# Editing a nanobody against a Runella DUF6515 family protein

The surface this nanobody covers is a stretch of β-strands and an adjoining loop on a DUF6515 family protein from Runella sp., possibly a single domain of it. Every structure and verdict here comes from computer prediction, with no laboratory measurement behind it.

Target: MYVGGIPYFYYSGMFYRSYNNNQYEVIRPPIGAVVTELPADAQGVIVDGDEYFLSYGTYYRAYVNENHQLVYEVVGEQ

Starting nanobody: QVQLVESGGGSVQAGGSLRLSCAASGSFFSIYITGWYRQAPGKQRELVAAIFHNTSSLYADFVKGRFTISRDNAKNTVYLQMNSLKPEDTAVYYCKARVQGEYQGGGMYDYWGQGTQVTVSS

A model of the two together, with the target as the first chain:
């Protein structure tokens, strides 16, 4: 999965980047990344009338994609 | 373990209404997201509506204001009120819930109900 040409992995609510062939490091969620599930701790917040989900300082916005599936996009940091 | 049981399906004439229920039972700490999906024969399963922990909701564009999702936390039940039903709404309706396990900090798991048939005749 790529955002801005940078590969990332998403597992169990955390984002990872390959450090070398056999190692991964946790990274901040890339802006524009789209995932099919929120982190377990995500909580809803209202900002200027719009709902976001906040997890460890990262905002997600839920939407229904063109295939009628529920997805979540990383849209910002606190 | 968590079980989701859908009910409220049936047959109705076009323009009619139905109210679907999705009742959650079993051992869990909380339910984060509940969605209603539908699948007509030969079609992909598609989201109809979702309700989140904070009670906000989303709808697929084909709903066009006809359906309302809601939740009764005391009963661990999510409802889909379907009004102005059309023949193209005919499908098996499934609920899906994202559930936190028995304890705070427990794992997150997805569960599906077995489905309830909705048939809308012209």
């Amino acid at each position: 999965m790529y955002v801005g040409g940078i590969p990332y992995f998403y597992y169990s609510g955390m984002f990872y980047r390959s450090y070398n062939n056999n190692q991964y490091e946790v990274i901040r969620p890339p802006i524009g990344a789209v995932v099919t599930e929120l982190p377990a701790d995500a909580q809803g917040v209202i900002v200027d009338g719009d709902e976001y989900f906040l997890s460890y300082g990262t905002y997600y916005r839920a939407y229904v994609n063109e295939n009628h599936q529920l997805v979540y996009e990383v849209v910002g940091e606190q | 373990q968590v079980q989701l049981v859908e009910s409220g399906g049936g047959s109705v004439q076009a323009g009619g209404s139905l109210r679907l229920s999705c009742a959650a039972s079993g051992s869990f700490f909380s339910i984060y997201i509940t969605g209603w999906y539908r699948q007509a024969p030969g079609k992909q399963r598609e989201l109809v509506a979702a309700i989140f922990h904070n009670t906000s909701s989303l709808y697929a564009d084909f709903v066009k204001g006809r359906f309302t999702i809601s939740r009764d936390n005391a009963k661990n039940t999510v409802y889909l009120q379907m009004n102005s039903l059309k023949p193209e709404d005919t499908a098996v309706y499934y609920c899906k819930a994202r559930v936190q396990g028995e304890y705070q900090g427990g794992g997150m798991y997805d569960y599906w109900g077995q489905g309830t048939q909705v048939t809308v005749s012209s």

Numbering runs sequentially along each chain, without an antibody scheme. Edited residues belong to the binder, and the residues they touch belong to the target. Each candidate is compared with the working design, the best so far.

## Ile33Val

Q: Ile33, in CDR1, rests on Tyr72. Would Ile33Val be predicted to mature affinity?

A: No, predicted affinity erodes, and no reliable pose emerges. Valine may be too short to reach the aromatic ring.

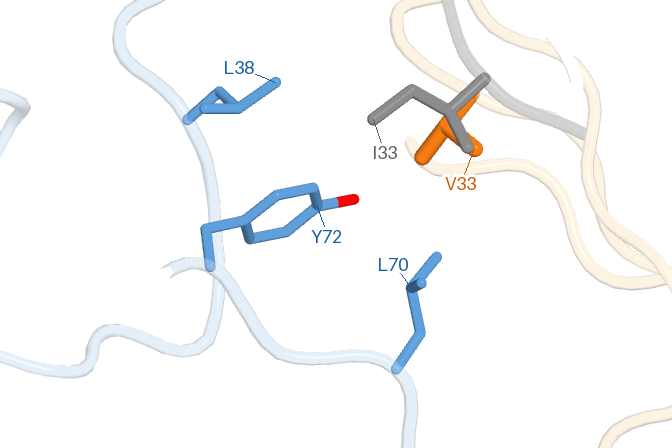
Ile33Val near Leu38, Leu70 and Tyr72, with the old side chain gray, the new one orange and target residues blue. Only one of the repeated predictions is pictured each time, with dashes for its possible hydrogen bonds; the description keeps to bonds found in a majority of the models.

## His53Met

Q: His53, in CDR2, has no lasting contact. Could His53Met tighten the modelled hold?

A: Yes, it tightens, and the edit is kept. Met53's backbone hydrogen-bonds to Glu51, while binder Asn54 and Arg98 gain bonds to the target's backbone. Flexible methionine may help the loop settle.

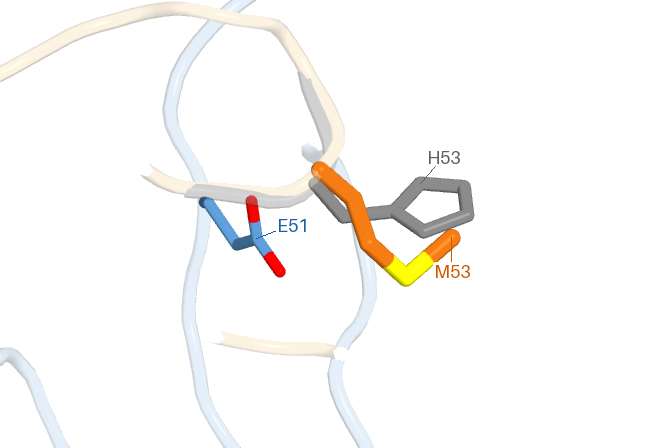
His53Met near Glu51, with the old binder overlaid on the new pose.

## Tyr32Pro + Tyr59Trp

Q: Tyr32 (CDR1) lies against Gln43 and Gly44, and Tyr59 (CDR2) grazes Val64. Is Tyr32Pro + Tyr59Trp predicted to bind more strongly or more weakly?

A: Far more weakly, with no dependable pose. Proline's rigidity or tryptophan's bulk could be responsible.

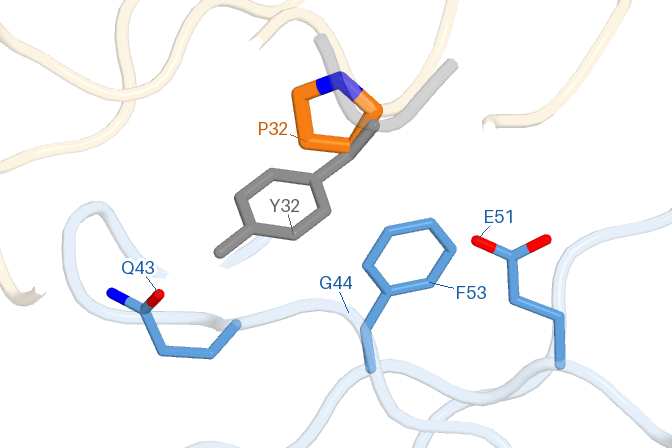
Tyr32Pro near Gln43, Gly44, Glu51 and Phe53.

## Arg98His + Gln100His

Q: In CDR3, Arg98 touches Leu38 and bonds to the backbone of Pro39, Ala40 and Ala42, while Gln100 brushes Gln43. True or false: Arg98His + Gln100His favors predicted binding.

A: False; it is essentially unaffected. His98 loses those bonds, but His100 meets Gln43 and binder Ile33 reaches Leu70 and Tyr72, perhaps compensating.

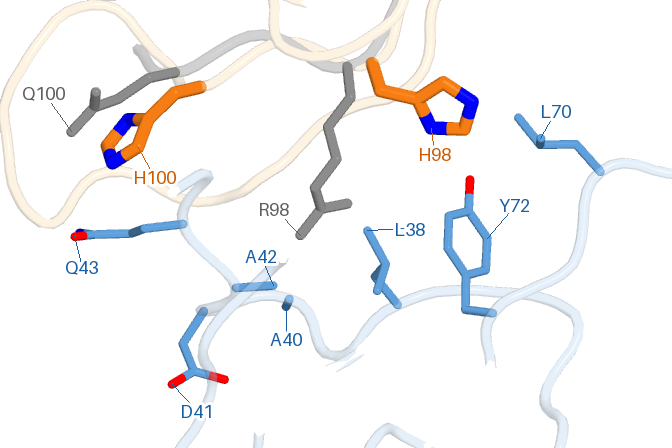
Arg98His + Gln100His near Leu38, Ala40, Ala42 and Gln43.

## Tyr32Asp + Phe52Asp

Q: Tyr32 touches Gln43 and Gly44, and CDR2's Phe52 contacts Glu51, Phe53 and Ala62. How does Tyr32Asp + Phe52Asp compare?

A: It probably matches the working design, but in a different pose. The aspartates bond to the backbone of Gly44 and Ile46 respectively, so the tie does not show that they suit the original pose.

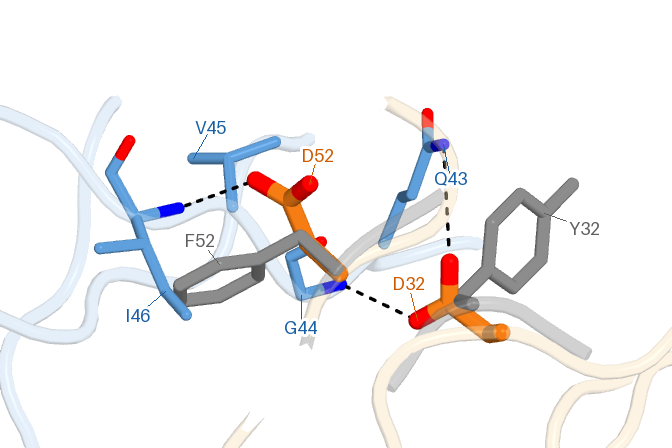
Tyr32Asp + Phe52Asp near Gln43, Gly44, Val45 and Ile46, with the old binder overlaid on the new pose.

## Tyr32Asn + Arg98Glu

Q: Tyr32 leans on Gln43 and Gly44, and Arg98 bonds to the target's loop. Would Tyr32Asn + Arg98Glu be expected to mature affinity?

A: No, predicted affinity falls sharply, leaving no trustworthy pose. Glutamate may be repelled by the loop's carbonyls, though neither edit is tested alone.

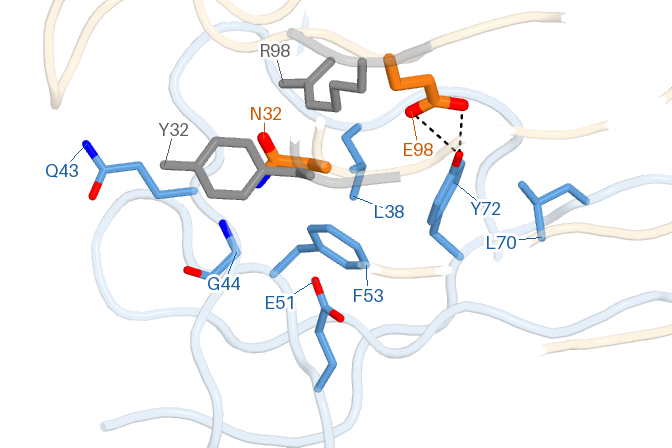
Tyr32Asn + Arg98Glu near Leu38, Gln43, Gly44 and Tyr72.

## Tyr32His

Q: Could Tyr32His alone, replacing the ring against Gln43 and Gly44, tighten the modelled hold?

A: No, the hold stays similar. His32 bonds to Gly44's backbone, while binder Arg98 loses its bond to Ala40. Tyrosine appears dispensable here.

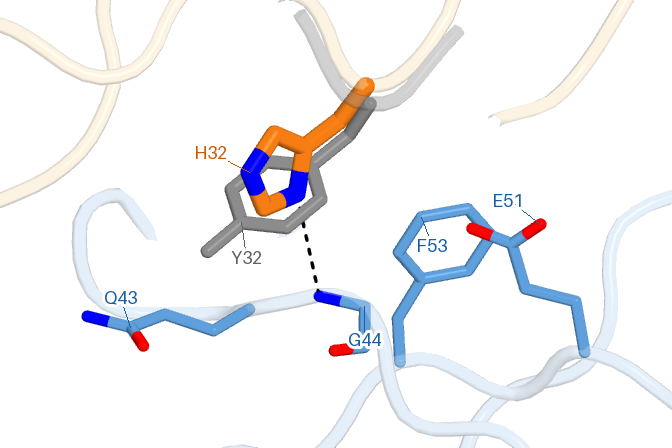
Tyr32His near Gln43, Gly44, Glu51 and Phe53.

## Ile33Asp

Q: Ile33 now sits against the target's Phe53. Would Ile33Asp make a stronger or weaker predicted binder?

A: Much weaker, without a convincing pose. Burying a charge against an aromatic surface probably costs hydration that nothing repays.

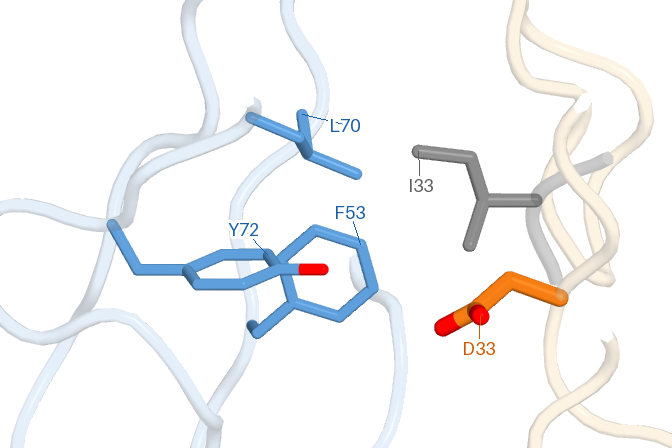
Ile33Asp near the target's Phe53, Leu70 and Tyr72.

## Tyr59Trp + Gln100Ser

Q: Tyr59 and Gln100 only skim Val64 and Gln43, respectively. True or false: Tyr59Trp + Gln100Ser favors predicted binding.

A: False; it is strongly disfavored, and the pose becomes uncertain. Such faint contacts do not explain this, although two poor candidates now share Trp59.

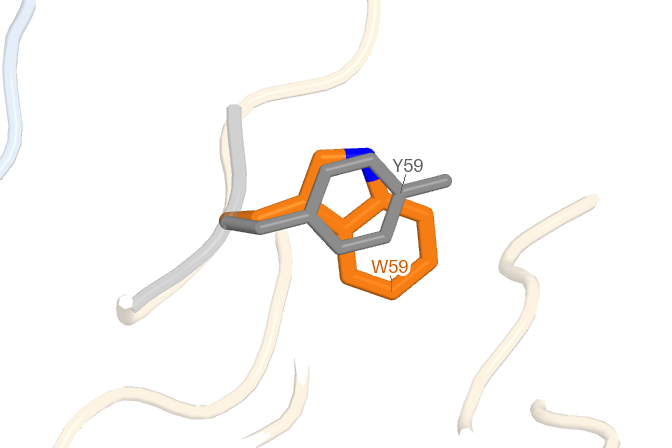
Tyr59Trp, with no target residue close enough to draw.

## Ile33Arg + Arg98Met

Q: Ile33 touches Phe53, and Arg98 bonds to the target's loop. How does Ile33Arg + Arg98Met compare?

A: It probably underperforms by a wide margin, with no settled pose. Given the valine and aspartate results, losing Ile33's nonpolar fit is a plausible cause.

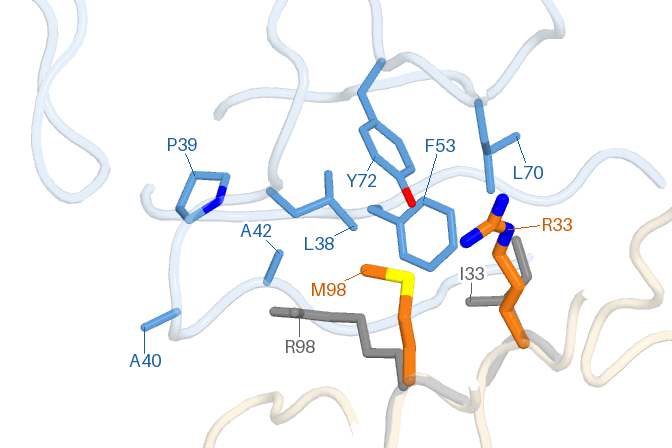
Ile33Arg + Arg98Met near Leu38, Ala40, Phe53 and Tyr72, with the variant overlaid on the earlier pose.

## Tyr32Arg + Phe52His

Q: Tyr32 meets Gln43 and Gly44, and Phe52 meets Glu51, Phe53 and Ala62. Would Tyr32Arg + Phe52His mature predicted affinity?

A: No, it erodes badly, and no credible pose remains. Polar histidine may suit this largely greasy patch poorly, but arginine could also contribute.

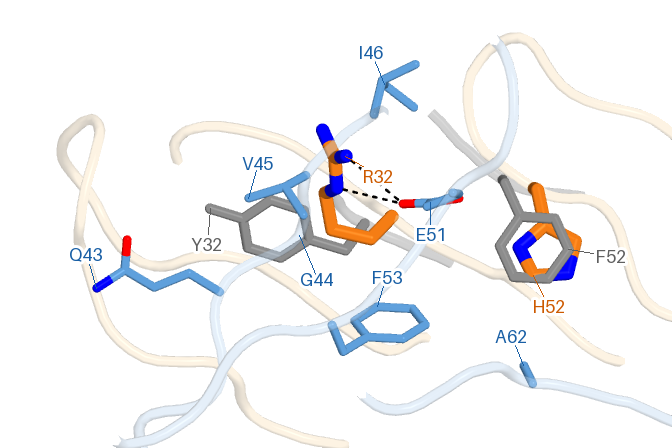
Tyr32Arg + Phe52His near Gln43, Gly44, Phe53 and Ala62.

## Asn54Leu + Met108Phe

Q: Asn54 (CDR2) touches Ile46 and bonds to Gly49 and Glu51, while Met108 (CDR3) touches Ala40 and Gln43. Could Asn54Leu + Met108Phe tighten the modelled hold?

A: Yes, and both edits carry forward. Leu54 spreads over Gly44, Val45, Ile46 and Glu51, keeping the backbone bond to Glu51, and Phe108 rests on Ala40. Covering more nonpolar surface plausibly helps, though the credit cannot be divided.

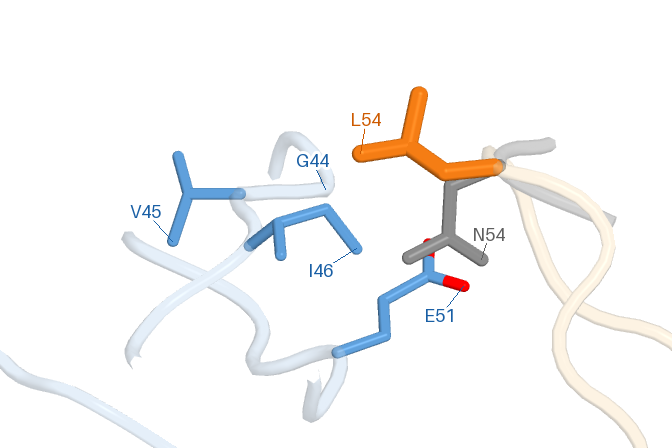
Asn54Leu near Gly44, Val45, Ile46 and Glu51, with the old binder overlaid on the new pose.

## Tyr32Lys + Thr55Gly

Q: Tyr32 now lacks a stable partner, and Thr55 (CDR2) grazes Glu51. Is Tyr32Lys + Thr55Gly a stronger or weaker predicted binder?

A: Stronger, so both edits stay. Neither gains a contact, although binder Phe52 reaches Tyr72. Glycine might ease the CDR2 turn, but the contacts offer no clear explanation.

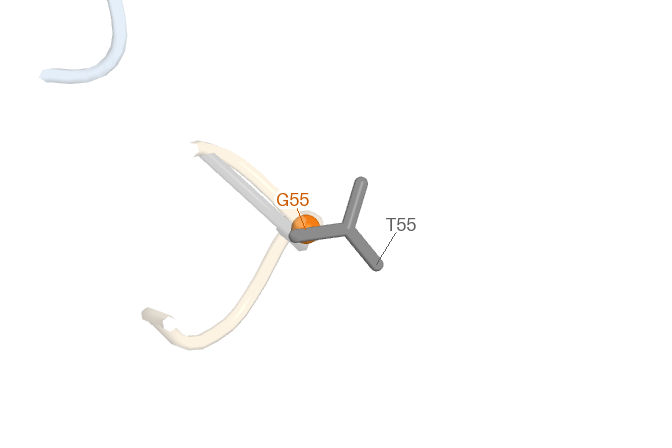
Thr55Gly, with no target residue near enough to show.

## Phe52Ile + Leu58Phe

Q: Phe52 covers Phe53, Ala62, Leu70 and Tyr72, while CDR2's Leu58 lies along Ala62, Tyr63 and Val64. True or false: Phe52Ile + Leu58Phe favors predicted binding.

A: False; it is heavily disfavored, with no reliable pose. Both positions stay hydrophobic, so shape is the likelier problem.

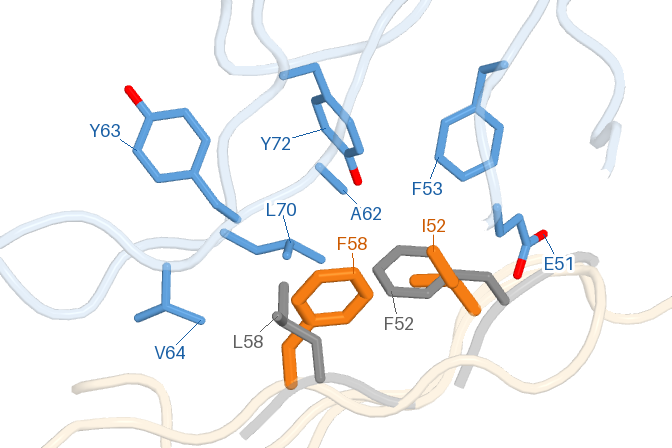
Phe52Ile + Leu58Phe near Phe53, Ala62, Val64 and Leu70.

## Leu54Tyr + Phe108Leu

Q: Leu54 spans Gly44, Val45, Ile46 and Glu51, and Phe108 touches Ala40. How does Leu54Tyr + Phe108Leu compare?

A: It probably underperforms the working design. Leu108 still meets Ala40, but Tyr54 misses Val45, and binder Phe52 leaves Leu70 and Tyr72. The larger ring may displace CDR2.

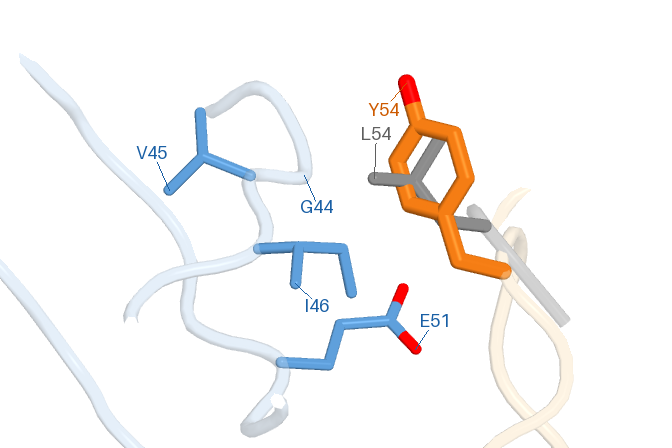
Leu54Tyr near Gly44, Val45, Ile46 and Glu51.

## Phe52Ile + Ser56Ala

Q: Phe52 covers Phe53, Ala62, Leu70 and Tyr72, and CDR2's Ser56 bonds to Glu51 through both backbone and side chain. Would Phe52Ile + Ser56Ala mature predicted affinity?

A: No, it drops steeply. Ile52 touches only Glu51 and Phe53, and Ala56 loses the side-chain bond. Both Ile52 candidates fare poorly, hinting that branching near the backbone fits badly here.

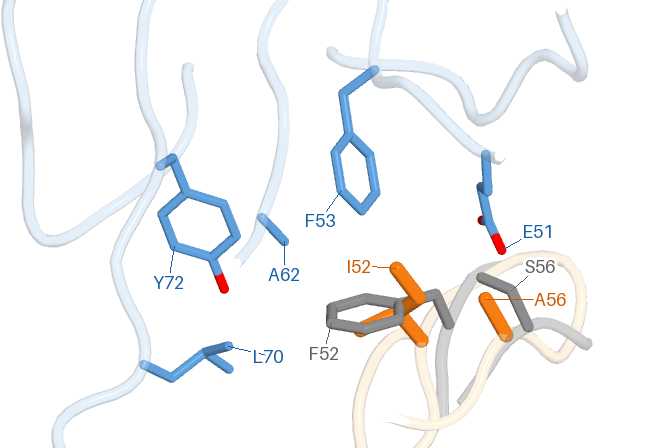
Phe52Ile + Ser56Ala near Glu51, Phe53, Ala62 and Tyr72.

## Met53Ala + Arg98Leu

Q: Met53 lies across Ala42, Gln43, Gly44 and the target's Phe53 and bonds to Glu51, while Arg98 bonds to Leu38's backbone. Could Met53Ala + Arg98Leu tighten the modelled hold?

A: No, it loosens. Ala53 scarcely reaches Glu51, and Leu98 just brushes Tyr72. Alanine probably leaves methionine's space unfilled.

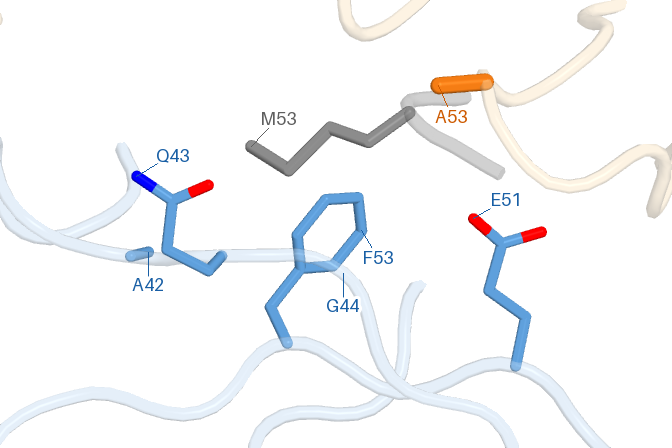
Met53Ala near the target's Ala42, Gln43, Gly44, Glu51 and Phe53.

## Phe52Leu + Arg98Leu

Q: Phe52 rests on Phe53, Ala62, Leu70 and Tyr72, and Arg98 bonds to Leu38's backbone. Is Phe52Leu + Arg98Leu a stronger or weaker predicted binder?

A: Stronger, and both edits are kept. Leu52 contacts Glu51, Phe53 and Ala62, perhaps making room for binder Ile33, which regains Phe53 and Tyr72. Leu98 has no steady partner, and its presence here points to Met53Ala as the previous candidate's likelier fault.

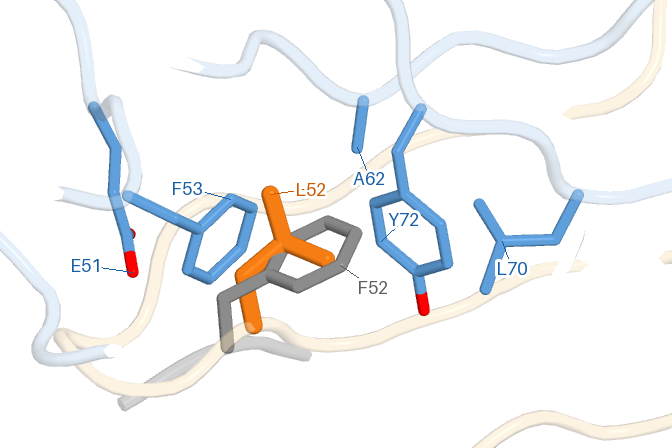
Phe52Leu near Glu51, Phe53, Ala62, Leu70 and Tyr72.

## What this target wants

The best design combines Tyr32Lys + Phe52Leu + His53Met + Asn54Leu + Thr55Gly + Arg98Leu + Met108Phe. It is predicted to bind far better than the starting nanobody, with a confidently modelled interface.

Final nanobody: QVQLVESGGGSVQAGGSLRLSCAASGSFFSIKITGWYRQAPGKQRELVAAILMLGSSLYADFVKGRFTISRDNAKNTVYLQMNSLKPEDTAVYYCKALVQGEYQGGGFYDYWGQGTQVTVSS

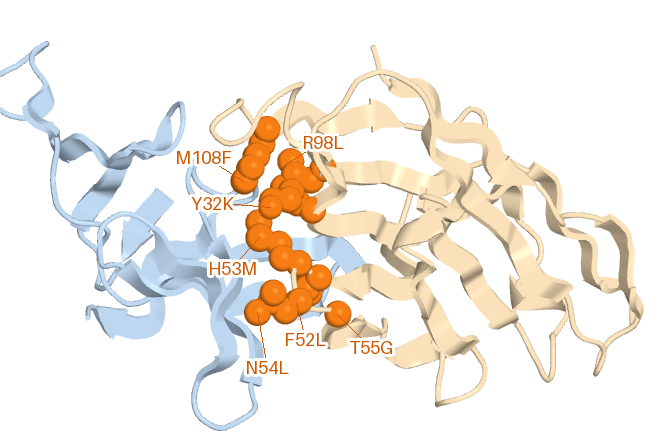
The final complex, with the target pale blue, the binder pale orange and the changed side chains as orange spheres.

The predictions favor well-fitted nonpolar side chains on the target's strands: binder Ile33 on Phe53 and Tyr72, Leu52 on Phe53 and Ala62, Met53 on Gln43, Gly44 and Phe53, and Leu54 on Val45 and Ile46. Binder Leu58 covers Ala62 and Tyr63, and Phe108 meets Ala40. Only Ile33 and Met53 among these are supported by single edits.

The target's Glu51 anchors CDR2 through the backbones of binder residues 53, 54 and 56 and the Ser56 hydroxyl. The unedited framework also contributes, with Glu46, Asp61 and Phe62 around the target's His68, Arg45 bonded to Gln69, and Leu47 on Val64 and Leu70. Binder positions 32 and 98 accept some varied replacements.

The predictions argue against shortening Ile33 or placing a charge there. On the weaker evidence of paired edits, they also disfavor isoleucine at 52, alanine at 53, tyrosine at 54 and tryptophan at 59.